# Mutating a minibinder against a NO VEIN domain protein

The target is the Protein NO VEIN C-terminal domain-containing protein from Pasteurella bettyae.

Target sequence: MILQNEFNVKNLIQSSLISPITQSRFKSMQETGMEAELFFMKTYQKIDIFSTGHLEDARLYGDGYDFQITTSDNTYVVEVKGIRQKQGKIRLTEKEYLKAEAYKNDYILAVILNLCDIPKVKIIENPIKNLSFKEKIIKSKLTKEYHLETDILIWLAKSADKFSKF

Starting binder sequence: DALARSEAPLSSDEYSRLKRVVKQLFSGDERERAIQFLFRMRPPEREGFDPAAEFAELREALRGQPERLERFRAAVNAVLEERQ

Here is the predicted structure of the unmutated complex.
Amino acid sequence: MILQNEFNVKNLIQSSLISPITQSRFKSMQETGMEAELFFMKTYQKIDIFSTGHLEDARLYGDGYDFQITTSDNTYVVEVKGIRQKQGKIRLTEKEYLKAEAYKNDYILAVILNLCDIPKVKIIENPIKNLSFKEKIIKSKLTKEYHLETDILIWLAKSADKFSKF
Amino acid sequence: DALARSEAPLSSDEYSRLKRVVKQLFSGDERERAIQFLFRMRPPEREGFDPAAEFAELREALRGQPERLERFRAAVNAVLEERQ
Repeated sequence: MILQNEFNVKNLIQSSLISPITQSRFKSMQETGMEAELFFMKTYQKIDIFSTGHLEDARLYGDGYDFQITTSDNTYVVEVKGIRQKQGKIRLTEKEYLKAEAYKNDYILAVILNLCDIPKVKIIENPIKNLSFKEKIIKSKLTKEYHLETDILIWLAKSADKFSKF
Repeated sequence: DALARSEAPLSSDEYSRLKRVVKQLFSGDERERAIQFLFRMRPPEREGFDPAAEFAELREALRGQPERLERFRAAVNAVLEERQ
């Protein structure tokens, strides 16, 4: 099942933190990831399934996700991916992929789009089932990654039974 | 019992079944603590993870609920022992 949540950033626009996120077009991939994670940490309770949730920062656990969010119903693990423009491609490390495969509907991929402007959050539950990743061997690192070969915007525009639209 | 022997991890089906028990037994912050316990029993376990010790910590946190905690402990053991 795909859980997609659009939320109005109107409540967040009153904060100057949104404006600084939109200022730079030359930020590194590491900086983009950190900005997306900070944005998610500030805004996650605007997402319906997390509205009563309590976030634990798990980025240093090495377990294949960024955050744990415990609600009265479940503990979700969340991986955050940031895209500076309104569309782009995403990828998972091997640890992230394996954790997503094991945790299924309890694994949430949160894609934060449009970081250079007004960010929009898209929530994908069980991304292994609901997206089509392909394994890639990264020879320079002797590691595996899992790439969504199609732009995430194309996937988000597909059937309403898999994604919520704006 | 299986929990005292620190048997783990929970499968996804076992986790879902025990969440339903937690929702029947606890509410509010107590429910969240019990769900956190169940989550920590999921694979992969961290090095040094000890289900019996983790349950003792939960028991201390929820010591105002001794009967419900015993019913929860029994449910966990029942699920783990079905593996026989």

All complexes here are modelled, so the binding outcomes are predictions rather than measurements.

## Step 1: K19→S and E32→Q

Problem. The starting binder is the first template. What follows from removing a charge on each of helices 1 and 2?

Solution. The pair is predicted to be severely damaging. In the template, K19 hydrogen-bonds to target N74, and E32 to target H54. The variant cannot be placed reliably, and the mutations' separate effects are unresolved.

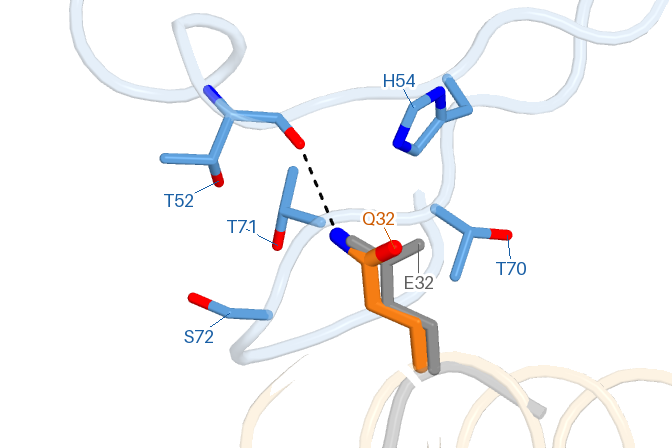
E32→Q, with the old side chain gray, the new one orange, and target residues including H54, T70 and T71 blue. The close-ups each come from a single predicted structure, whose polar contacts are dashed; the text follows the consensus of the predictions, so the two can differ.

## Step 2: S12→Y and G28→E

Problem. How does the binder fare with an added ring on helix 1 and an acid on helix 2?

Solution. The modelled interface improves greatly, and this variant becomes the template. Where S12 only grazes target A102, Y12 lies against target Y103, K104 and D106 and hydrogen-bonds to N105. Binder K19 also gains a salt bridge to target D106. E28 merely brushes target S72, so tyrosine looks the likelier contributor, though this step cannot separate them.

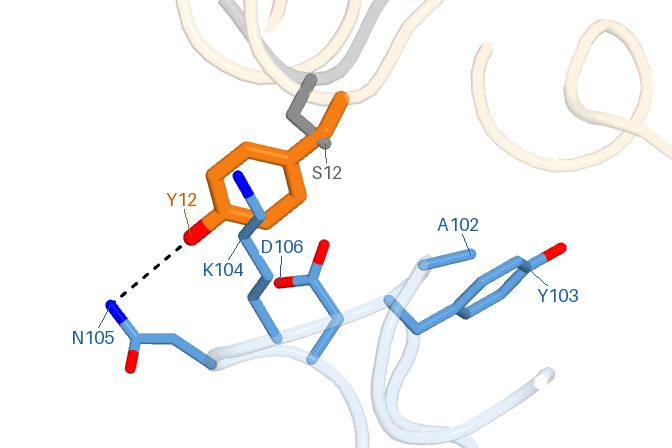
S12→Y beside target residues A102 to D106.

## Step 3: R31→L and E32→Y

Problem. What if two charged neighbors on helix 2 become leucine and tyrosine?

Solution. A much weaker binder is expected. L31 keeps arginine's contact with target S72. Y32 trades the hydrogen bond to target H54 for bonds to T52 and covers more surface, but binder R46 loses its hydrogen bonds to target Y65 and Q68. The local gains may come at the cost of the overall fit.

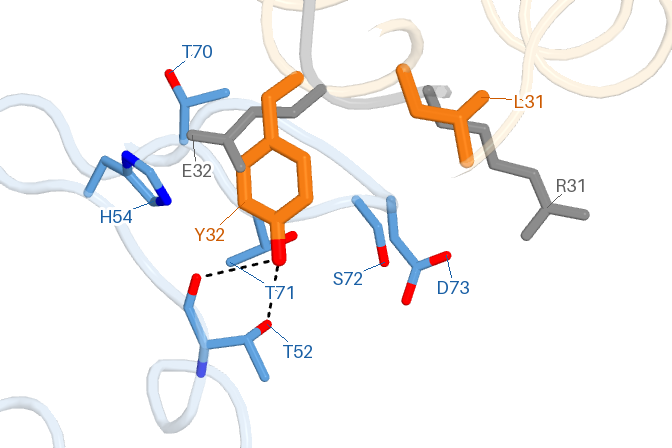
R31→L and E32→Y near target T52, H54 and S72.

## Step 4: F39→Y

Problem. What does adding a hydroxyl to this helix 2 ring do?

Solution. It is predicted to be highly deleterious. F39 nestles among target Q68, T75, V77 and Y103, whereas the variant finds no dependable binding arrangement. This partly nonpolar patch may lack room or a partner for the hydroxyl.

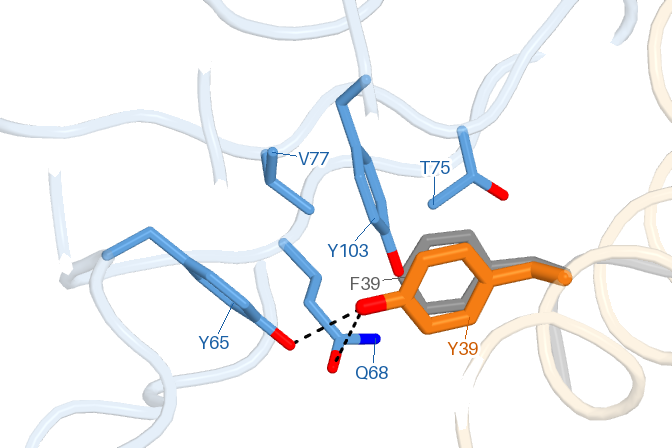
F39→Y among target Q68, T75, V77 and Y103.

## Step 5: F39→K

Problem. How does a flexible, charged chain compare at the same position?

Solution. Lysine is expected to reduce affinity sharply. The ring that meets target V77 and Y103 is gone, and the complex becomes uncertain. Together with step 4, this suggests a need for a nonpolar side chain.

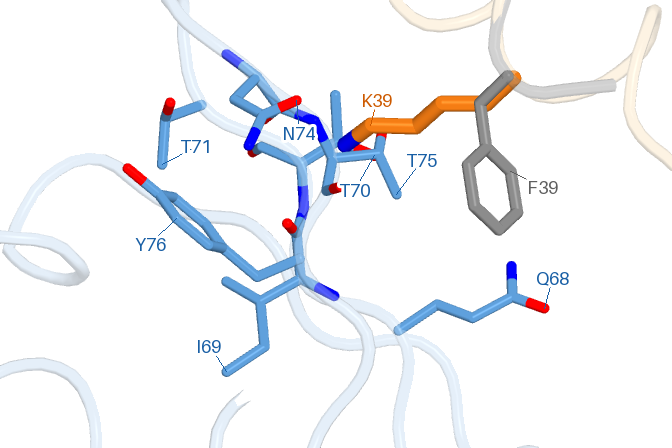
F39→K overlaid on the template's pose, near target Q68, T70 and T75.

## Step 6: K19→T and E28→M

Problem. What comes of a shorter side chain on helix 1 and a greasier one on helix 2?

Solution. The modelled interface deteriorates. M28 settles against target S72, but T19 gives up lysine's hydrogen bond to target N74 and salt bridge to D106, probably for lack of reach. Binder R46 also loses hydrogen bonds. Either mutation could contribute.

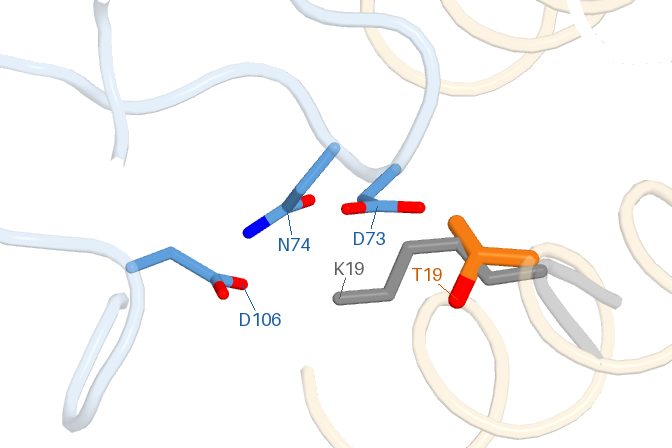
K19→T beside target D73, N74 and D106.

## Step 7: I35→L

Problem. Does moving a side-chain branch on helix 2 matter?

Solution. The swap is predicted to be very damaging. I35 touches target T70, D73 and N74, while leucine misses T70. Binder Y15 also loses its hydrogen bonds to target N74 and T75. Despite new polar links to target D73, isoleucine's shape seems to seat the helices better.

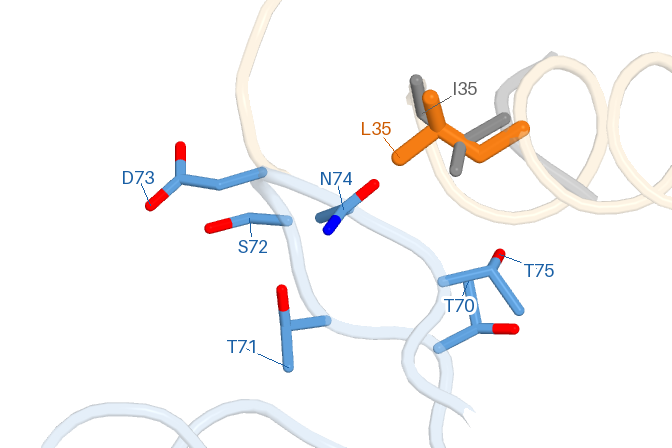
I35→L along target residues T70 to T75.

## Step 8: E32→Q

Problem. How does this acid-to-amide mutation behave alone?

Solution. The variant is expected to be a weaker binder. Q32 still meets target T70 but loses both packing and hydrogen bonding with H54. A carboxylate is plausibly the better partner for that histidine.

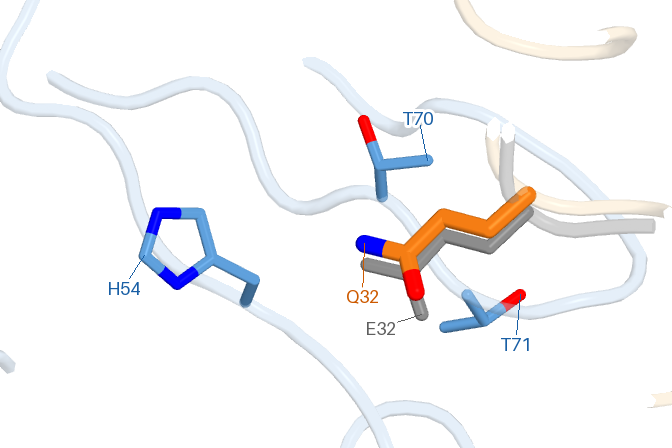
E32→Q near target H54, T70 and T71.

## Step 9: Y12→K and E28→L

Problem. What happens when helix 1 gains a positive charge and helix 2 loses a negative one?

Solution. Together, the mutations are predicted to be strongly deleterious. They remove the ring lying on the target's Y103 to D106 stretch and an acid that hardly reaches target S72. No trustworthy complex emerges to show what the replacements do.

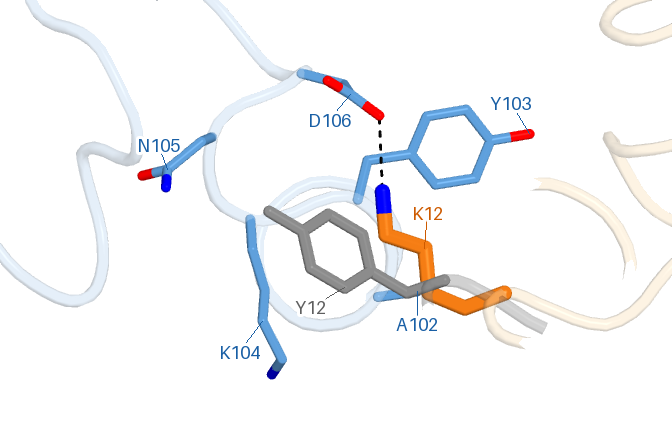
Y12→K beside target residues A102 to D106.

## Step 10: Y12→Q and K23→L

Problem. How do glutamine and leucine serve on helix 1?

Solution. They are expected to reduce affinity greatly. In the template, Y12 covers target Y103 and K104, and K23 leans on target D73. Glutamine can hydrogen-bond but lacks a broad aromatic face. The variant's placement is too uncertain to apportion the loss.

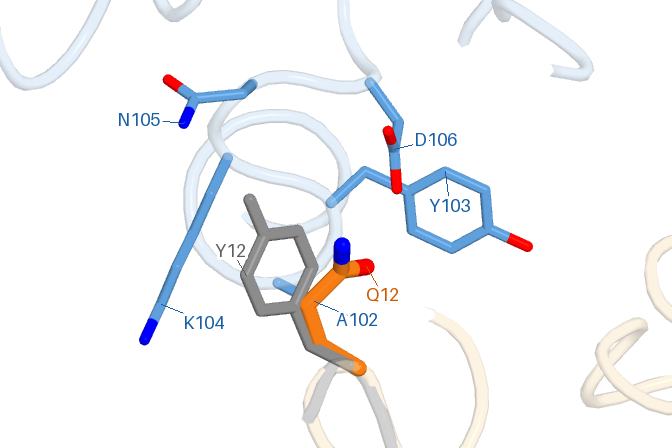
Y12→Q overlaid on the template's pose, near target residues A102 to D106.

## Step 11: K23→Y

Problem. What is the effect of a tyrosine farther along helix 1?

Solution. A far weaker binder is expected. K23 rests against target D73, and with tyrosine no convincing docking remains. Added bulk or the loss of positive charge near an acid could be responsible, but the contacts do not settle it.

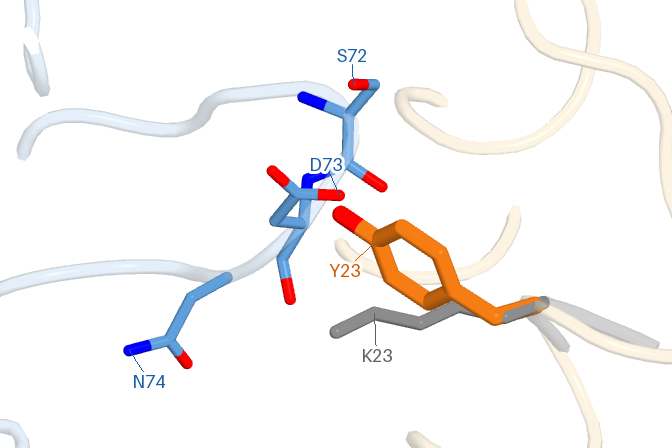
K23→Y overlaid on the template's pose, near target S72, D73 and N74.

## Step 12: Y15→F

Problem. What if this helix 1 ring sheds its hydroxyl?

Solution. The modelled interface deteriorates markedly. Y15 hydrogen-bonds to target N74 and the backbone of T75, whereas F15 only skims target N74 and D106. Binder R46 also loses its hold on target Y61, D63 and Y65, suggesting that the hydroxyl helps position the whole binder.

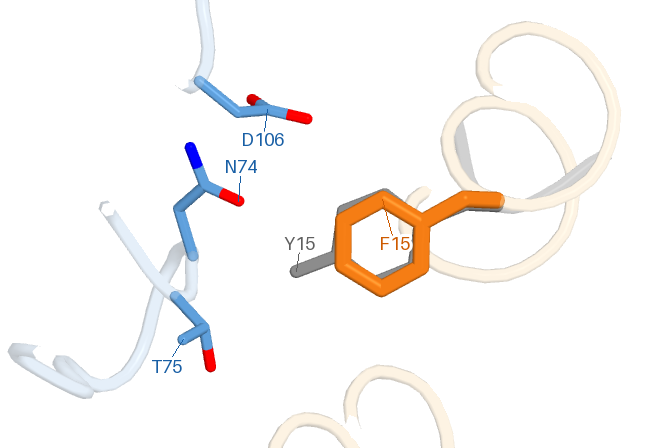
Y15→F near target N74, T75 and D106.

## Step 13: Y12→K

Problem. How does lysine fare here when binder E28 is retained?

Solution. Alone, it is predicted to be severely damaging. Tyrosine's packing and its bond to target N105 give way to an ill-defined complex. This mutation could therefore account for step 9, perhaps because it both removes the ring and puts a positive charge near target K104.

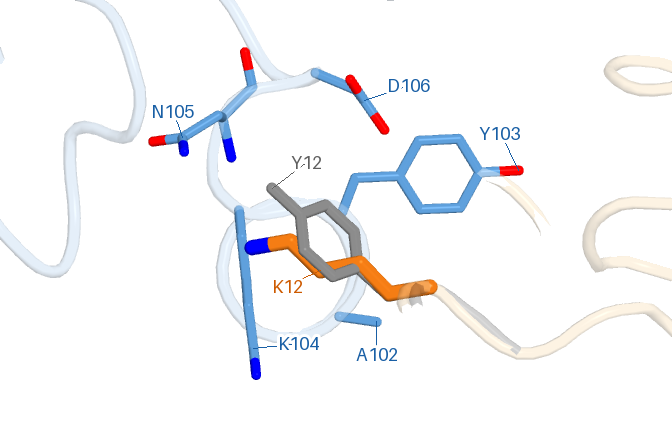
Y12→K overlaid on the template's pose, near target residues A102 to D106.

## Step 14: P43→M

Problem. What does methionine do in place of proline in the loop after helix 2?

Solution. The mutation is predicted to be beneficial and joins the template. The P43 backbone hydrogen-bonds to target Y103, while M43 instead lies against target D63. Binder Y15 gains contact with target D106, and binder K23 and P44 lose their packing. A more flexible loop and a longer side chain may permit a better fit.

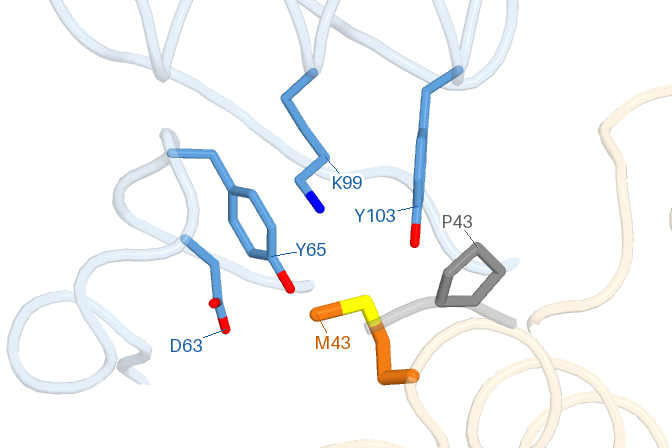
P43→M among target D63, Y65, K99 and Y103.

## Step 15: I35→N

Problem. How does the new template respond to a polar residue at this helix 2 position?

Solution. Asparagine is expected to reduce affinity substantially. It hydrogen-bonds to the backbone of target S72 but forfeits isoleucine's packing across target T70, D73, N74 and T75. Binder R31 also leaves target S72. As in step 7, a close steric fit appears more valuable than added polar contact.

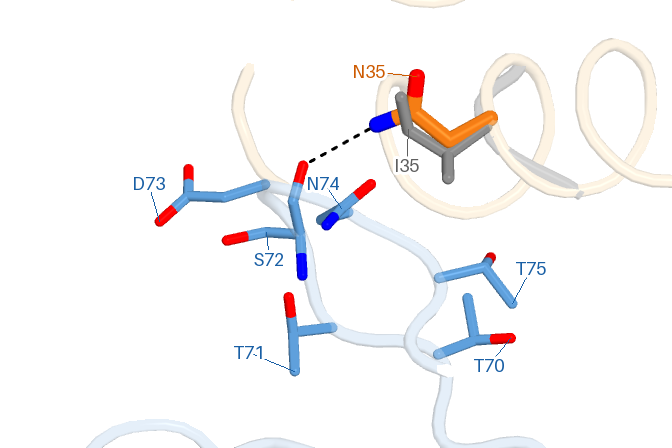
I35→N along target residues T70 to T75.

## Step 16: Y12→E

Problem. What about a negative charge at position 12?

Solution. Glutamate is predicted to be deleterious. It forms a salt bridge with target K104 but loses tyrosine's broad packing and bond to target N105. Binder K19 also loses its salt bridge to target D106. Charge pairing apparently cannot make up for the ring.

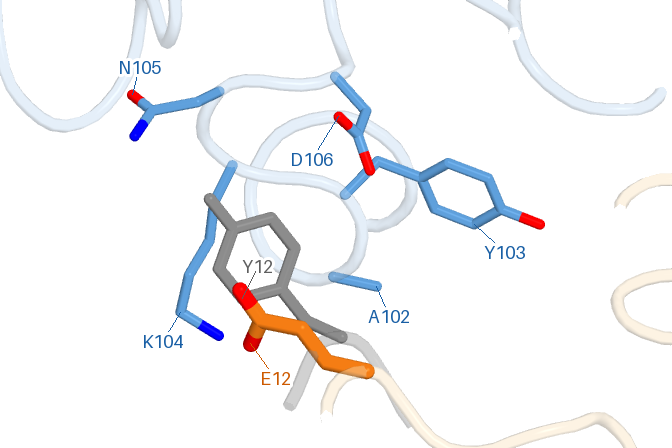
Y12→E beside target residues A102 to D106.

## Step 17: K19→R

Problem. Does it matter which long, basic residue occupies this helix 1 position?

Solution. The exchange is predicted to be neutral, and the template keeps lysine. R19 retains packing and hydrogen bonding with target N74. Its new bond to the backbone of target D73 may offset the lost salt bridge to D106.

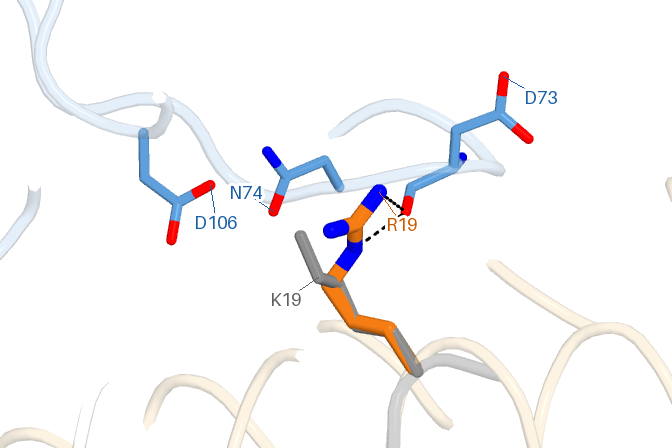
K19→R beside target D73, N74 and D106.

## The final template: S12→Y, G28→E and P43→M

The best design carries the mutations from steps 2 and 14 and is expected to be a much stronger binder than the starting sequence.

Final binder sequence: DALARSEAPLSYDEYSRLKRVVKQLFSEDERERAIQFLFRMRMPEREGFDPAAEFAELREALRGQPERLERFRAAVNAVLEERQ

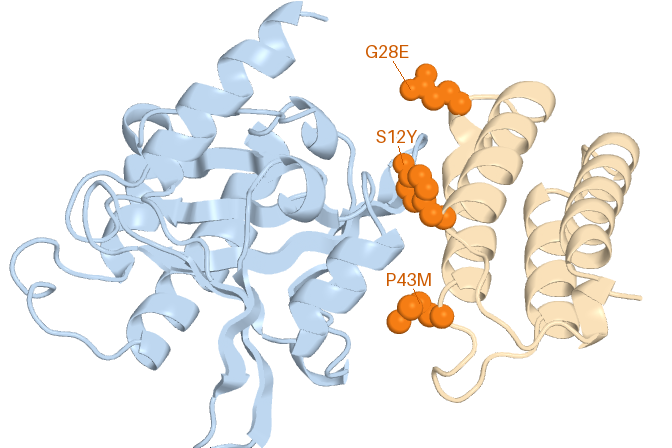
The final complex, with the target pale blue, the binder pale orange, and the side chains from S12→Y, G28→E and P43→M as orange spheres.

## What this target wants from a binder

On helix 1, the predictions favor tyrosine at 12 to cover target Y103 to D106, tyrosine at 15 to hydrogen-bond with target N74 and T75, and lysine or arginine at 19 to reach target N74.

On helix 2, they favor glutamate at 32 facing target H54, isoleucine at 35 against the target's T70 to T75 turn, and phenylalanine at 39 beside target V77 and Y103. In the loop, methionine is preferred to proline at 43, while R46, never mutated here, engages target Y61, D63, Y65 and Q68.

They argue against charge at binder position 12, hydroxyl removal at 15, tyrosine at 23, an amide at 32, altered branching or polarity at 35, and polar groups at 39. Even conservative swaps can be costly, and a new contact is worth weighing against those it displaces.